# Side-chain recognition between a minibinder and a RelE/ParE family toxin

The target is a RelE/ParE family toxin of a type II toxin-antitoxin system from Sphingobacteriaceae: MSLPVFWTPEAEDTFGSIIDFIRNNWGEKHAVNFIKRSEKVINTISTQPYMFKGSYSQNIRQGFVTKQRSLFYQINDNYIVILFFWDNRQEPII

The starting design is a helical minibinder of 82 residues: NLEELEEAFKGLTPAEAANELLFVIALVFAQNPGKPDFIQLIINGVTDEEAKKDAKEIKKVAESGDRKALIKEIYKFVRKYQ

Predicted complex (target, then binder):
Amino acid sequence: MSLPVFWTPEAEDTFGSIIDFIRNNWGEKHAVNFIKRSEKVINTISTQPYMFKGSYSQNIRQGFVTKQRSLFYQINDNYIVILFFWDNRQEPII
Amino acid sequence: NLEELEEAFKGLTPAEAANELLFVIALVFAQNPGKPDFIQLIINGVTDEEAKKDAKEIKKVAESGDRKALIKEIYKFVRKYQ
Repeated sequence: MSLPVFWTPEAEDTFGSIIDFIRNNWGEKHAVNFIKRSEKVINTISTQPYMFKGSYSQNIRQGFVTKQRSLFYQINDNYIVILFFWDNRQEPII
Repeated sequence: NLEELEEAFKGLTPAEAANELLFVIALVFAQNPGKPDFIQLIINGVTDEEAKKDAKEIKKVAESGDRKALIKEIYKFVRKYQ
């Protein structure tokens, strides 16, 4: 059984920014791969929301898409919120 | 409780502090300004003096309310200490 997943505006913006950065620097194939990996991580979160590592700071967890790229999400009682995506190697636009 | 959080944050390396600061960004976007001041917990827990000084600057920016500036300062910290 999966929980519904919602995205903040920041999640949409950071996801798009990372995709654009990858496309511009390494091409469409790499951008598509990042999208597919991100979808797999989000599907895993929707069915196993506690699988990824958290902090002491609430029901927030970090899911890794690649070694350099991750997303942060909040677990609520009956739904998931994707908060933002992070890339260690690019300055954030937000 | 707060005592358990303080103990958990004790002895952070600069890289561990950087990782905890990413969770501070997550709290901002979750619109939940956590009851304990997690930036202060990071300041108190990191032992490296240069990282502690840098985390204190991040706290000043957080107190300004400028979310963009906060995220940029945390990014600088992460790049410096990762």

The site combines hydrophobic strand residues of the target (Ile60, Phe72, Leu83, Phe84 and Trp86) with two loop segments, Lys53 to Ser57 and Asn88 to Ile94. Binder helix 2 lies across the strands, helices 1 and 3 meet target Tyr56, and helix 5 follows the second loop.

All structures and effects on binding are computed, not measured, and may be mistaken. Each trial makes one mutation in the best design so far and is judged against that design.

## 1. Pro14Ala

Binder Pro14, in helix 2, has no lasting contact with the target. With alanine here, predicted affinity rises sharply, and the mutation is carried forward.

Ala14 also stays clear of the target, but binder Asn19 gains a hydrogen bond to target Gln62, while binder Ala26 and Ile71 now meet target Phe84 and Trp86, respectively. Removing proline's backbone constraint may let the helix seat better.

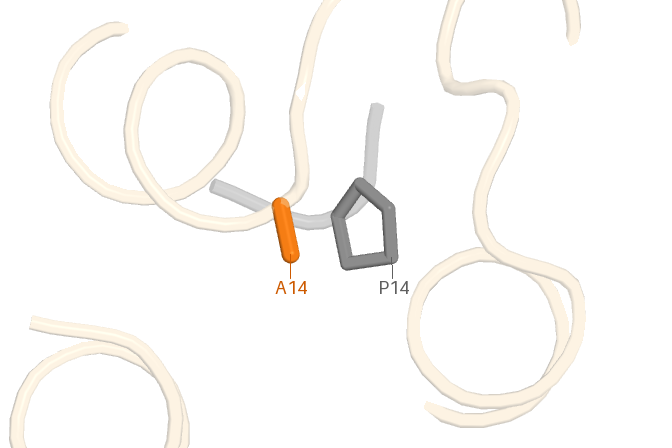
Pro14Ala, with the old side chain gray and the new one orange; target residues, blue in other close-ups, are too distant to appear. Throughout, dashed lines are the polar contacts of just the one model drawn; some don't hold up in repeat predictions, and the text doesn't count them.

## 2. Ala8Ile

In helix 1, binder Ala8 rests against target Tyr56. Isoleucine brings a large predicted loss, so alanine stays.

Despite its size, Ile8 holds no stable target contact, and the new packing of binder Ala26 and Ile71 disappears. A bulky, β-branched residue probably fits poorly here and disturbs the neighboring helices.

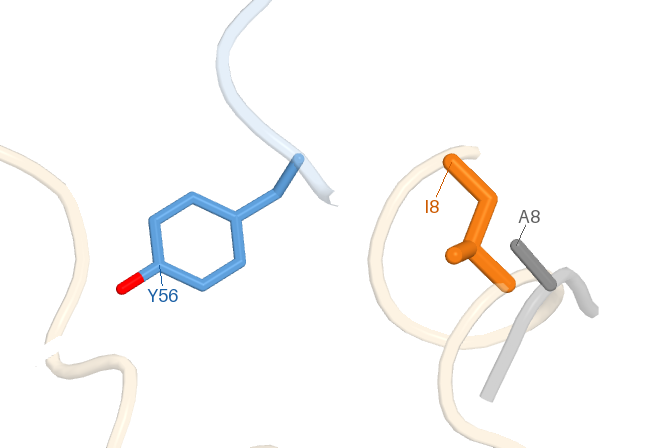
Ala8Ile beside target Tyr56.

## 3. Val78Ile

Binder Val78, in helix 5, lies against target Asn88. Predicted affinity decreases when it is lengthened to isoleucine, and the mutation is dropped.

Ile78 contacts target Trp86 instead, while binder Ile71 loses that ring and binder Asn19 loses its hydrogen bond. The extra carbon seems to displace existing packing more than add to it.

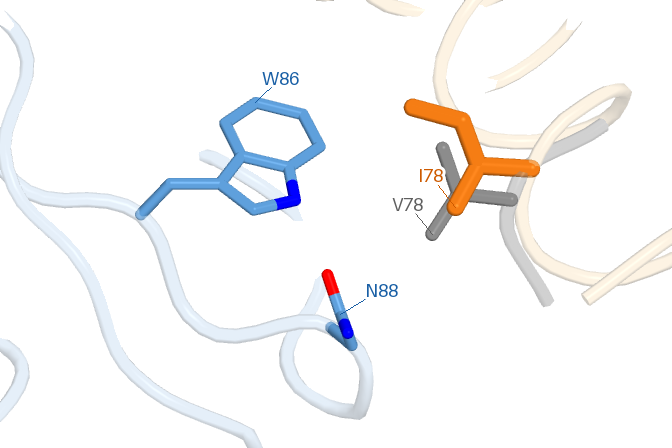
Val78Ile with target Trp86 and Asn88.

## 4. Ala30Asn

Binder Ala30, in helix 2, grazes target Ile60, Gln74 and Leu83. The asparagine variant is inferior by the score and is set aside.

Asn30 makes the same faint contacts, but binder Ala26 parts from target Phe72, and binder Leu27 from target Ile60. A larger, polar side chain may be awkward in these mostly hydrophobic surroundings.

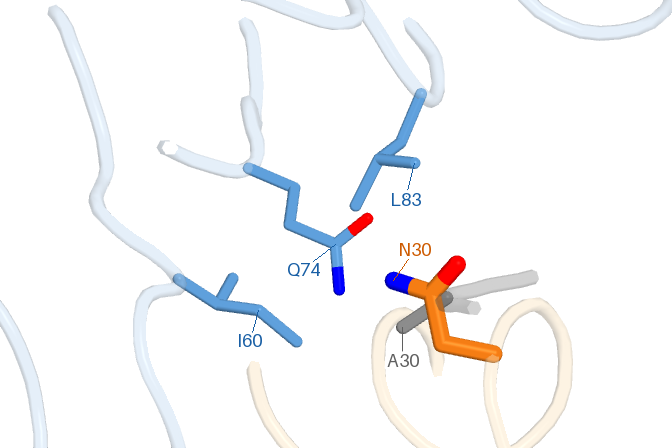
Ala30Asn among target Ile60, Gln74 and Leu83.

## 5. Leu22Phe

From helix 2, binder Leu22 presses on the rings of target Phe72 and Trp86. With phenylalanine, the design is much less likely to bind, by the model, and leucine is retained.

Phe22 touches both rings, yet target Gln62 loses its contacts with binder Asn19 and Phe23. The wider, rigid side chain probably crowds a space that suits leucine.

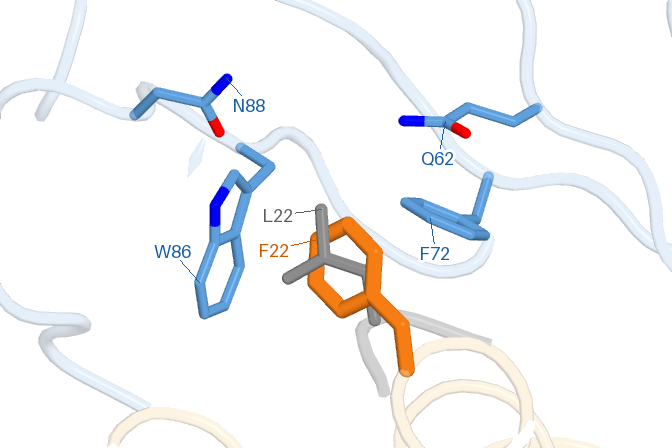
Leu22Phe with target Gln62, Phe72, Trp86 and Asn88.

## 6. Phe38Ala

Binder Phe38, in helix 3, leans on target Tyr56. Trimming it to alanine gives a predicted gain, and the mutation joins Pro14Ala.

Ala38 still reaches the tyrosine, as binder Pro36 and Leu41 now do, and binder Glu20 forms a salt bridge with target Lys53. Removing the ring plausibly lets this target loop settle closer, outweighing some contacts lost elsewhere.

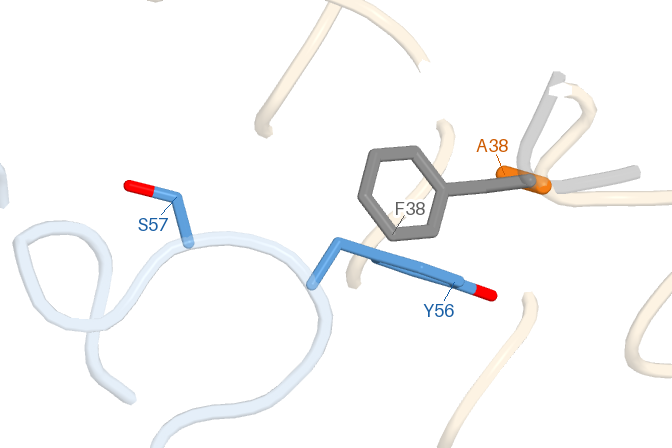
Phe38Ala near target Tyr56 and Ser57.

## 7. Pro36Val

Binder Pro36, also in helix 3, touches target Tyr56 in the best design so far. Predicted affinity increases with valine, which is kept.

Val36 has no persistent target contact. Instead, binder Asp37 meets the tyrosine, binder Ala30 packs against target Leu83, and binder Gln82 hydrogen-bonds to target Asn88. The benefit appears indirect, perhaps arising from a backbone adjustment.

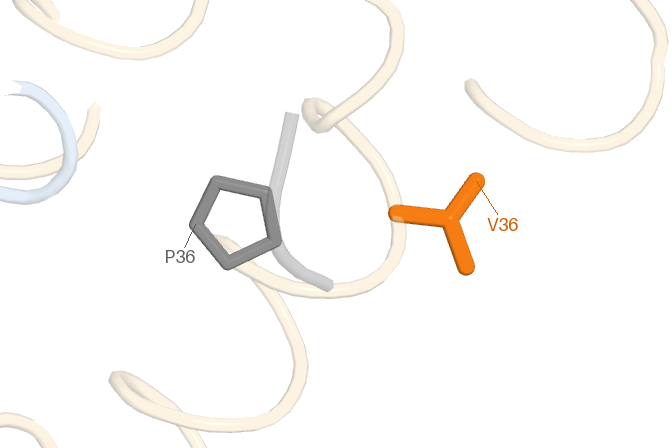
Pro36Val, with the old binder superposed on the new pose and no target residue near enough to draw.

## 8. Phe29Val

Binder Phe29, in helix 2, spans target Glu10, Phe84 and Ile94. Valine leaves predicted affinity about the same and is not adopted.

Val29 keeps target Glu10 and Phe84 and trades Ile94 for Leu83. Binder Asn32 gains a hydrogen bond to target Gln74, and binder Arg67 a salt bridge to target Glu10. These may offset the smaller hydrophobic surface.

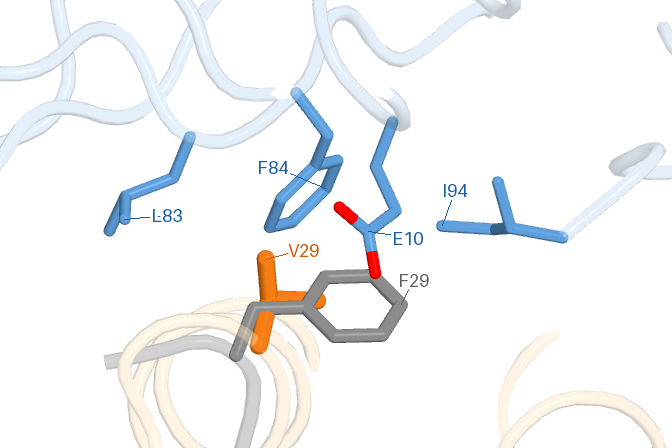
Phe29Val with target Glu10, Leu83, Phe84 and Ile94.

## 9. Lys68Met

In helix 5, binder Lys68 only brushes target Ile94. When methionine replaces it, predicted affinity falls, so lysine remains.

Met68 packs against that isoleucine, but binder Ile25 and Ala26 lose target Trp86 and Phe84, respectively, and the salt bridge of binder Glu20 opens. A hydrophobic contact at this edge may draw the binder away from a better central fit.

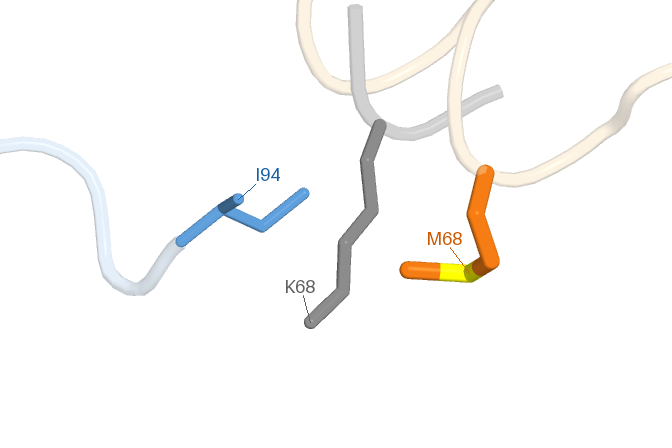
Lys68Met next to target Ile94.

## 10. Leu22Gly

This mutation removes the binder side chain that lies against target Phe72 and Trp86. The result is a predicted loss, and Leu22 stays.

Gly22 only skims target Phe72, Phe84 and Trp86, and other contacts along binder helix 2 lapse. Glycine probably leaves a hydrophobic gap, and its flexibility may also weaken the helix.

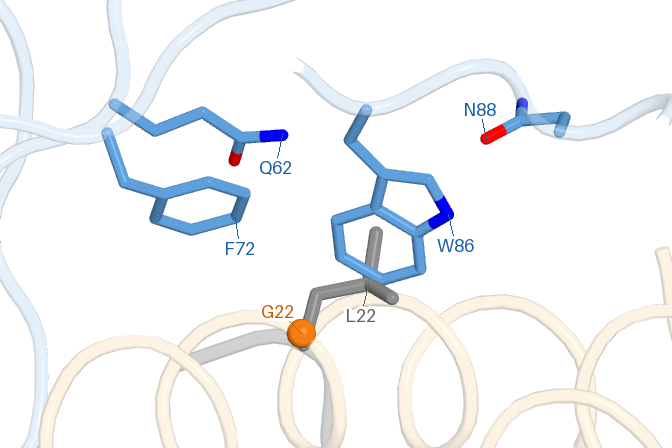
Leu22Gly facing target Gln62, Phe72, Trp86 and Asn88.

## 11. Glu20Gly

Binder Glu20, in helix 2, forms a salt bridge with target Lys53 and a hydrogen bond with target Ser55. Predicted affinity falls steeply with glycine, which is rejected.

Gly20 makes neither interaction and merely grazes target Tyr56. The pose shifts, with binder Phe23 sliding from target Gly54 and Ser55 to Tyr56 and Ser57. This suggests that the glutamate holds the helix in register with the loop, although reduced helix stability could contribute.

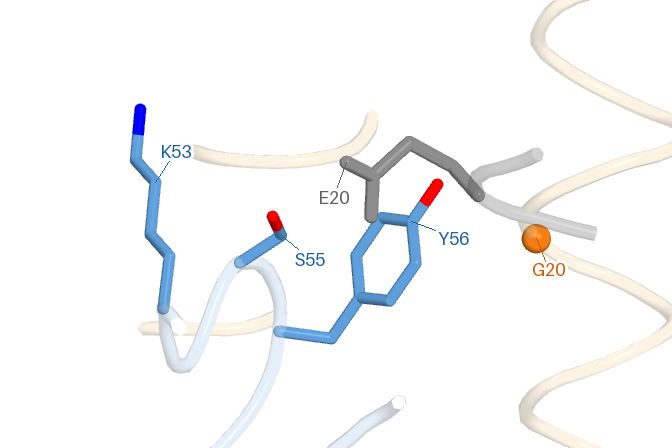
Glu20Gly with target Lys53, Ser55 and Tyr56.

## 12. Lys68Arg

Binder Lys68, in light contact with target Ile94, is exchanged for the longer arginine. The two designs are about level by the score, and the best design so far is unchanged.

Arg68 makes the same glancing contact, with no changes elsewhere. Taken with the methionine trial, this suggests that a charged, water-exposed side chain suits the position.

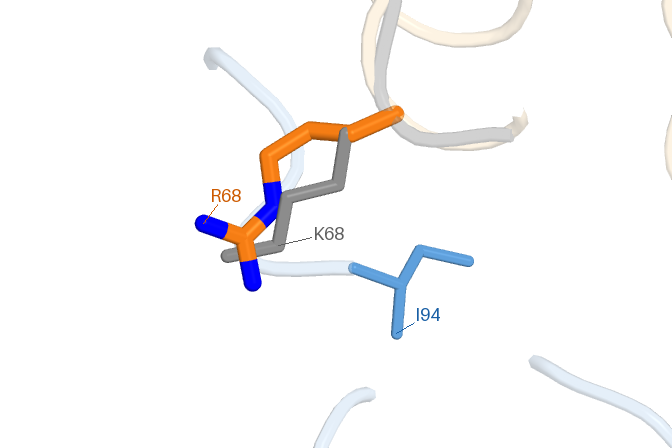
Lys68Arg beside target Ile94.

## 13. Asn32Phe

Asn32 sits in a binder loop, just within reach of target Tyr56 and Ser57. Phenylalanine produces no clear change in predicted affinity and is not carried forward.

Phe32 lies against target Ser57, Ile60 and Gln74, while binder Gln82 loses its hydrogen bond to target Asn88. The added packing and the lost bond may roughly cancel.

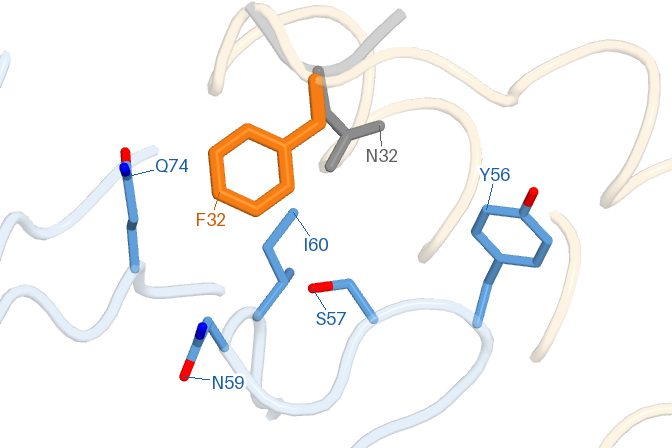
Asn32Phe with target Tyr56, Ser57, Asn59, Ile60 and Gln74.

## 14. Leu22Trp

Binder Leu22, seated on target Phe72 and Trp86, is replaced by tryptophan. This variant is far inferior by the score and is discarded.

Trp22 keeps both partners and adds target Phe84. However, binder Asn19 and Glu20 lose their links to target Gln62 and Lys53, and binder Ile25 leaves target Trp86. As with phenylalanine, excess bulk probably keeps the rest of helix 2 from seating.

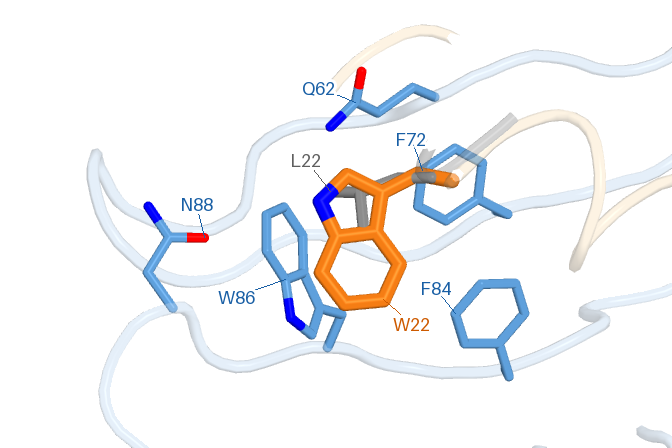
Leu22Trp among target Gln62, Phe72, Phe84, Trp86 and Asn88.

## 15. Asn19Tyr

Binder Asn19, in helix 2, hydrogen-bonds to target Gln62. With tyrosine, predicted affinity decreases greatly, so asparagine is retained.

Tyr19 scarcely reaches the glutamine. Binder Phe23 loses it too and gains contacts with target Tyr56, while the salt bridge of binder Glu20 breaks. The long aromatic side chain seems unable to reproduce the geometry of the compact amide.

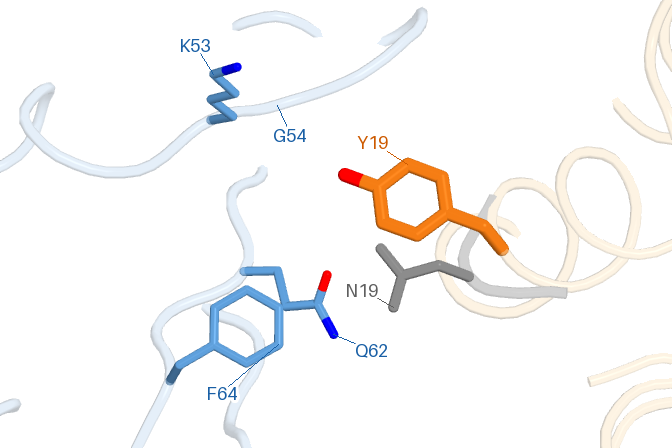
Asn19Tyr with target Lys53, Gly54, Gln62 and Phe64.

## 16. Ile71Met

Binder Ile71, in helix 5, nestles against target Trp86, Pro92 and Ile94. Methionine makes the design less likely to bind, by the model, and is not kept.

Met71 maintains no target contact, and binder Ile25 and Ala26 each lose an aromatic partner. Isoleucine's compact, branched shape probably fills this recess better than a flexible chain does.

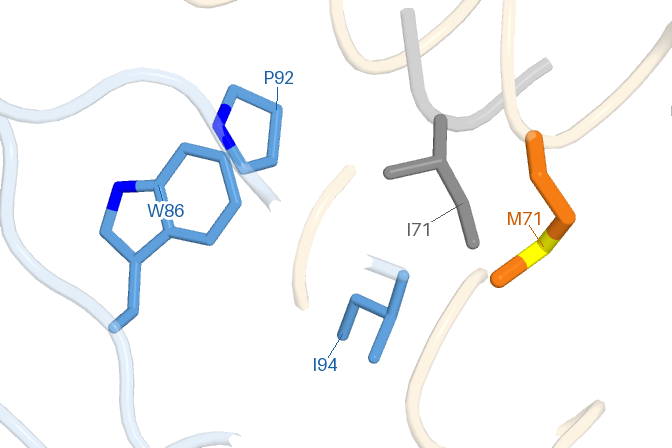
Ile71Met with target Trp86, Pro92 and Ile94.

## The resulting design and what the target wants

The best design overall is Pro14Ala + Pro36Val + Phe38Ala: NLEELEEAFKGLTAAEAANELLFVIALVFAQNPGKVDAIQLIINGVTDEEAKKDAKEIKKVAESGDRKALIKEIYKFVRKYQ

It is far superior to the start by the score, and its interface is predicted with confidence.

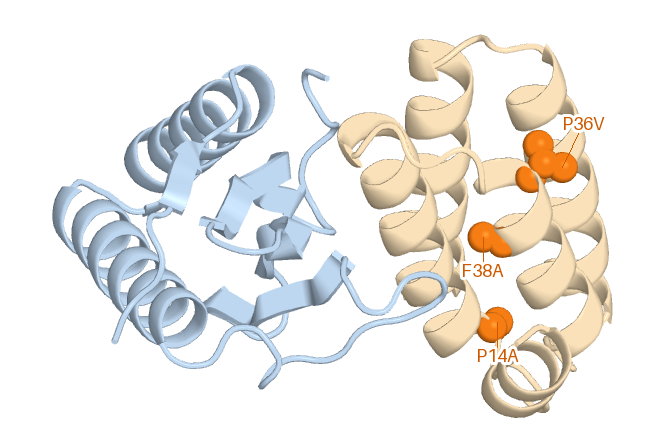
The whole final complex, with the target pale blue, the binder pale orange and the side chains that differ from the start as orange spheres.

The predictions favor a closely fitted hydrophobic face on binder helix 2, with Leu22, Phe23, Ile25, Ala26, Phe29 and Ala30 covering the target's strands. Leucine suits position 22 better than glycine or the aromatics tried, and alanine suits position 30 better than asparagine. Position 29 accepts either phenylalanine or valine.

Beside this face, they favor a short amide at binder position 19 for target Gln62, and a carboxylate at 20 for target Lys53 and Ser55. On binder helix 5, branched Ile71 suits target Trp86, Pro92 and Ile94, valine is preferred to isoleucine at 78, and either lysine or arginine serves at 68. Binder Phe23 and Tyr75 make broad modelled contacts, but neither is varied here.

Around target Tyr56, the predictions favor small side chains at binder positions 8 and 38. They also favor replacing the binder's prolines at 14 and 36, although neither replacement steadily touches the target. The main thing to avoid is added bulk or hydrophobicity that wins a local contact while unseating helix 2 and its polar anchors.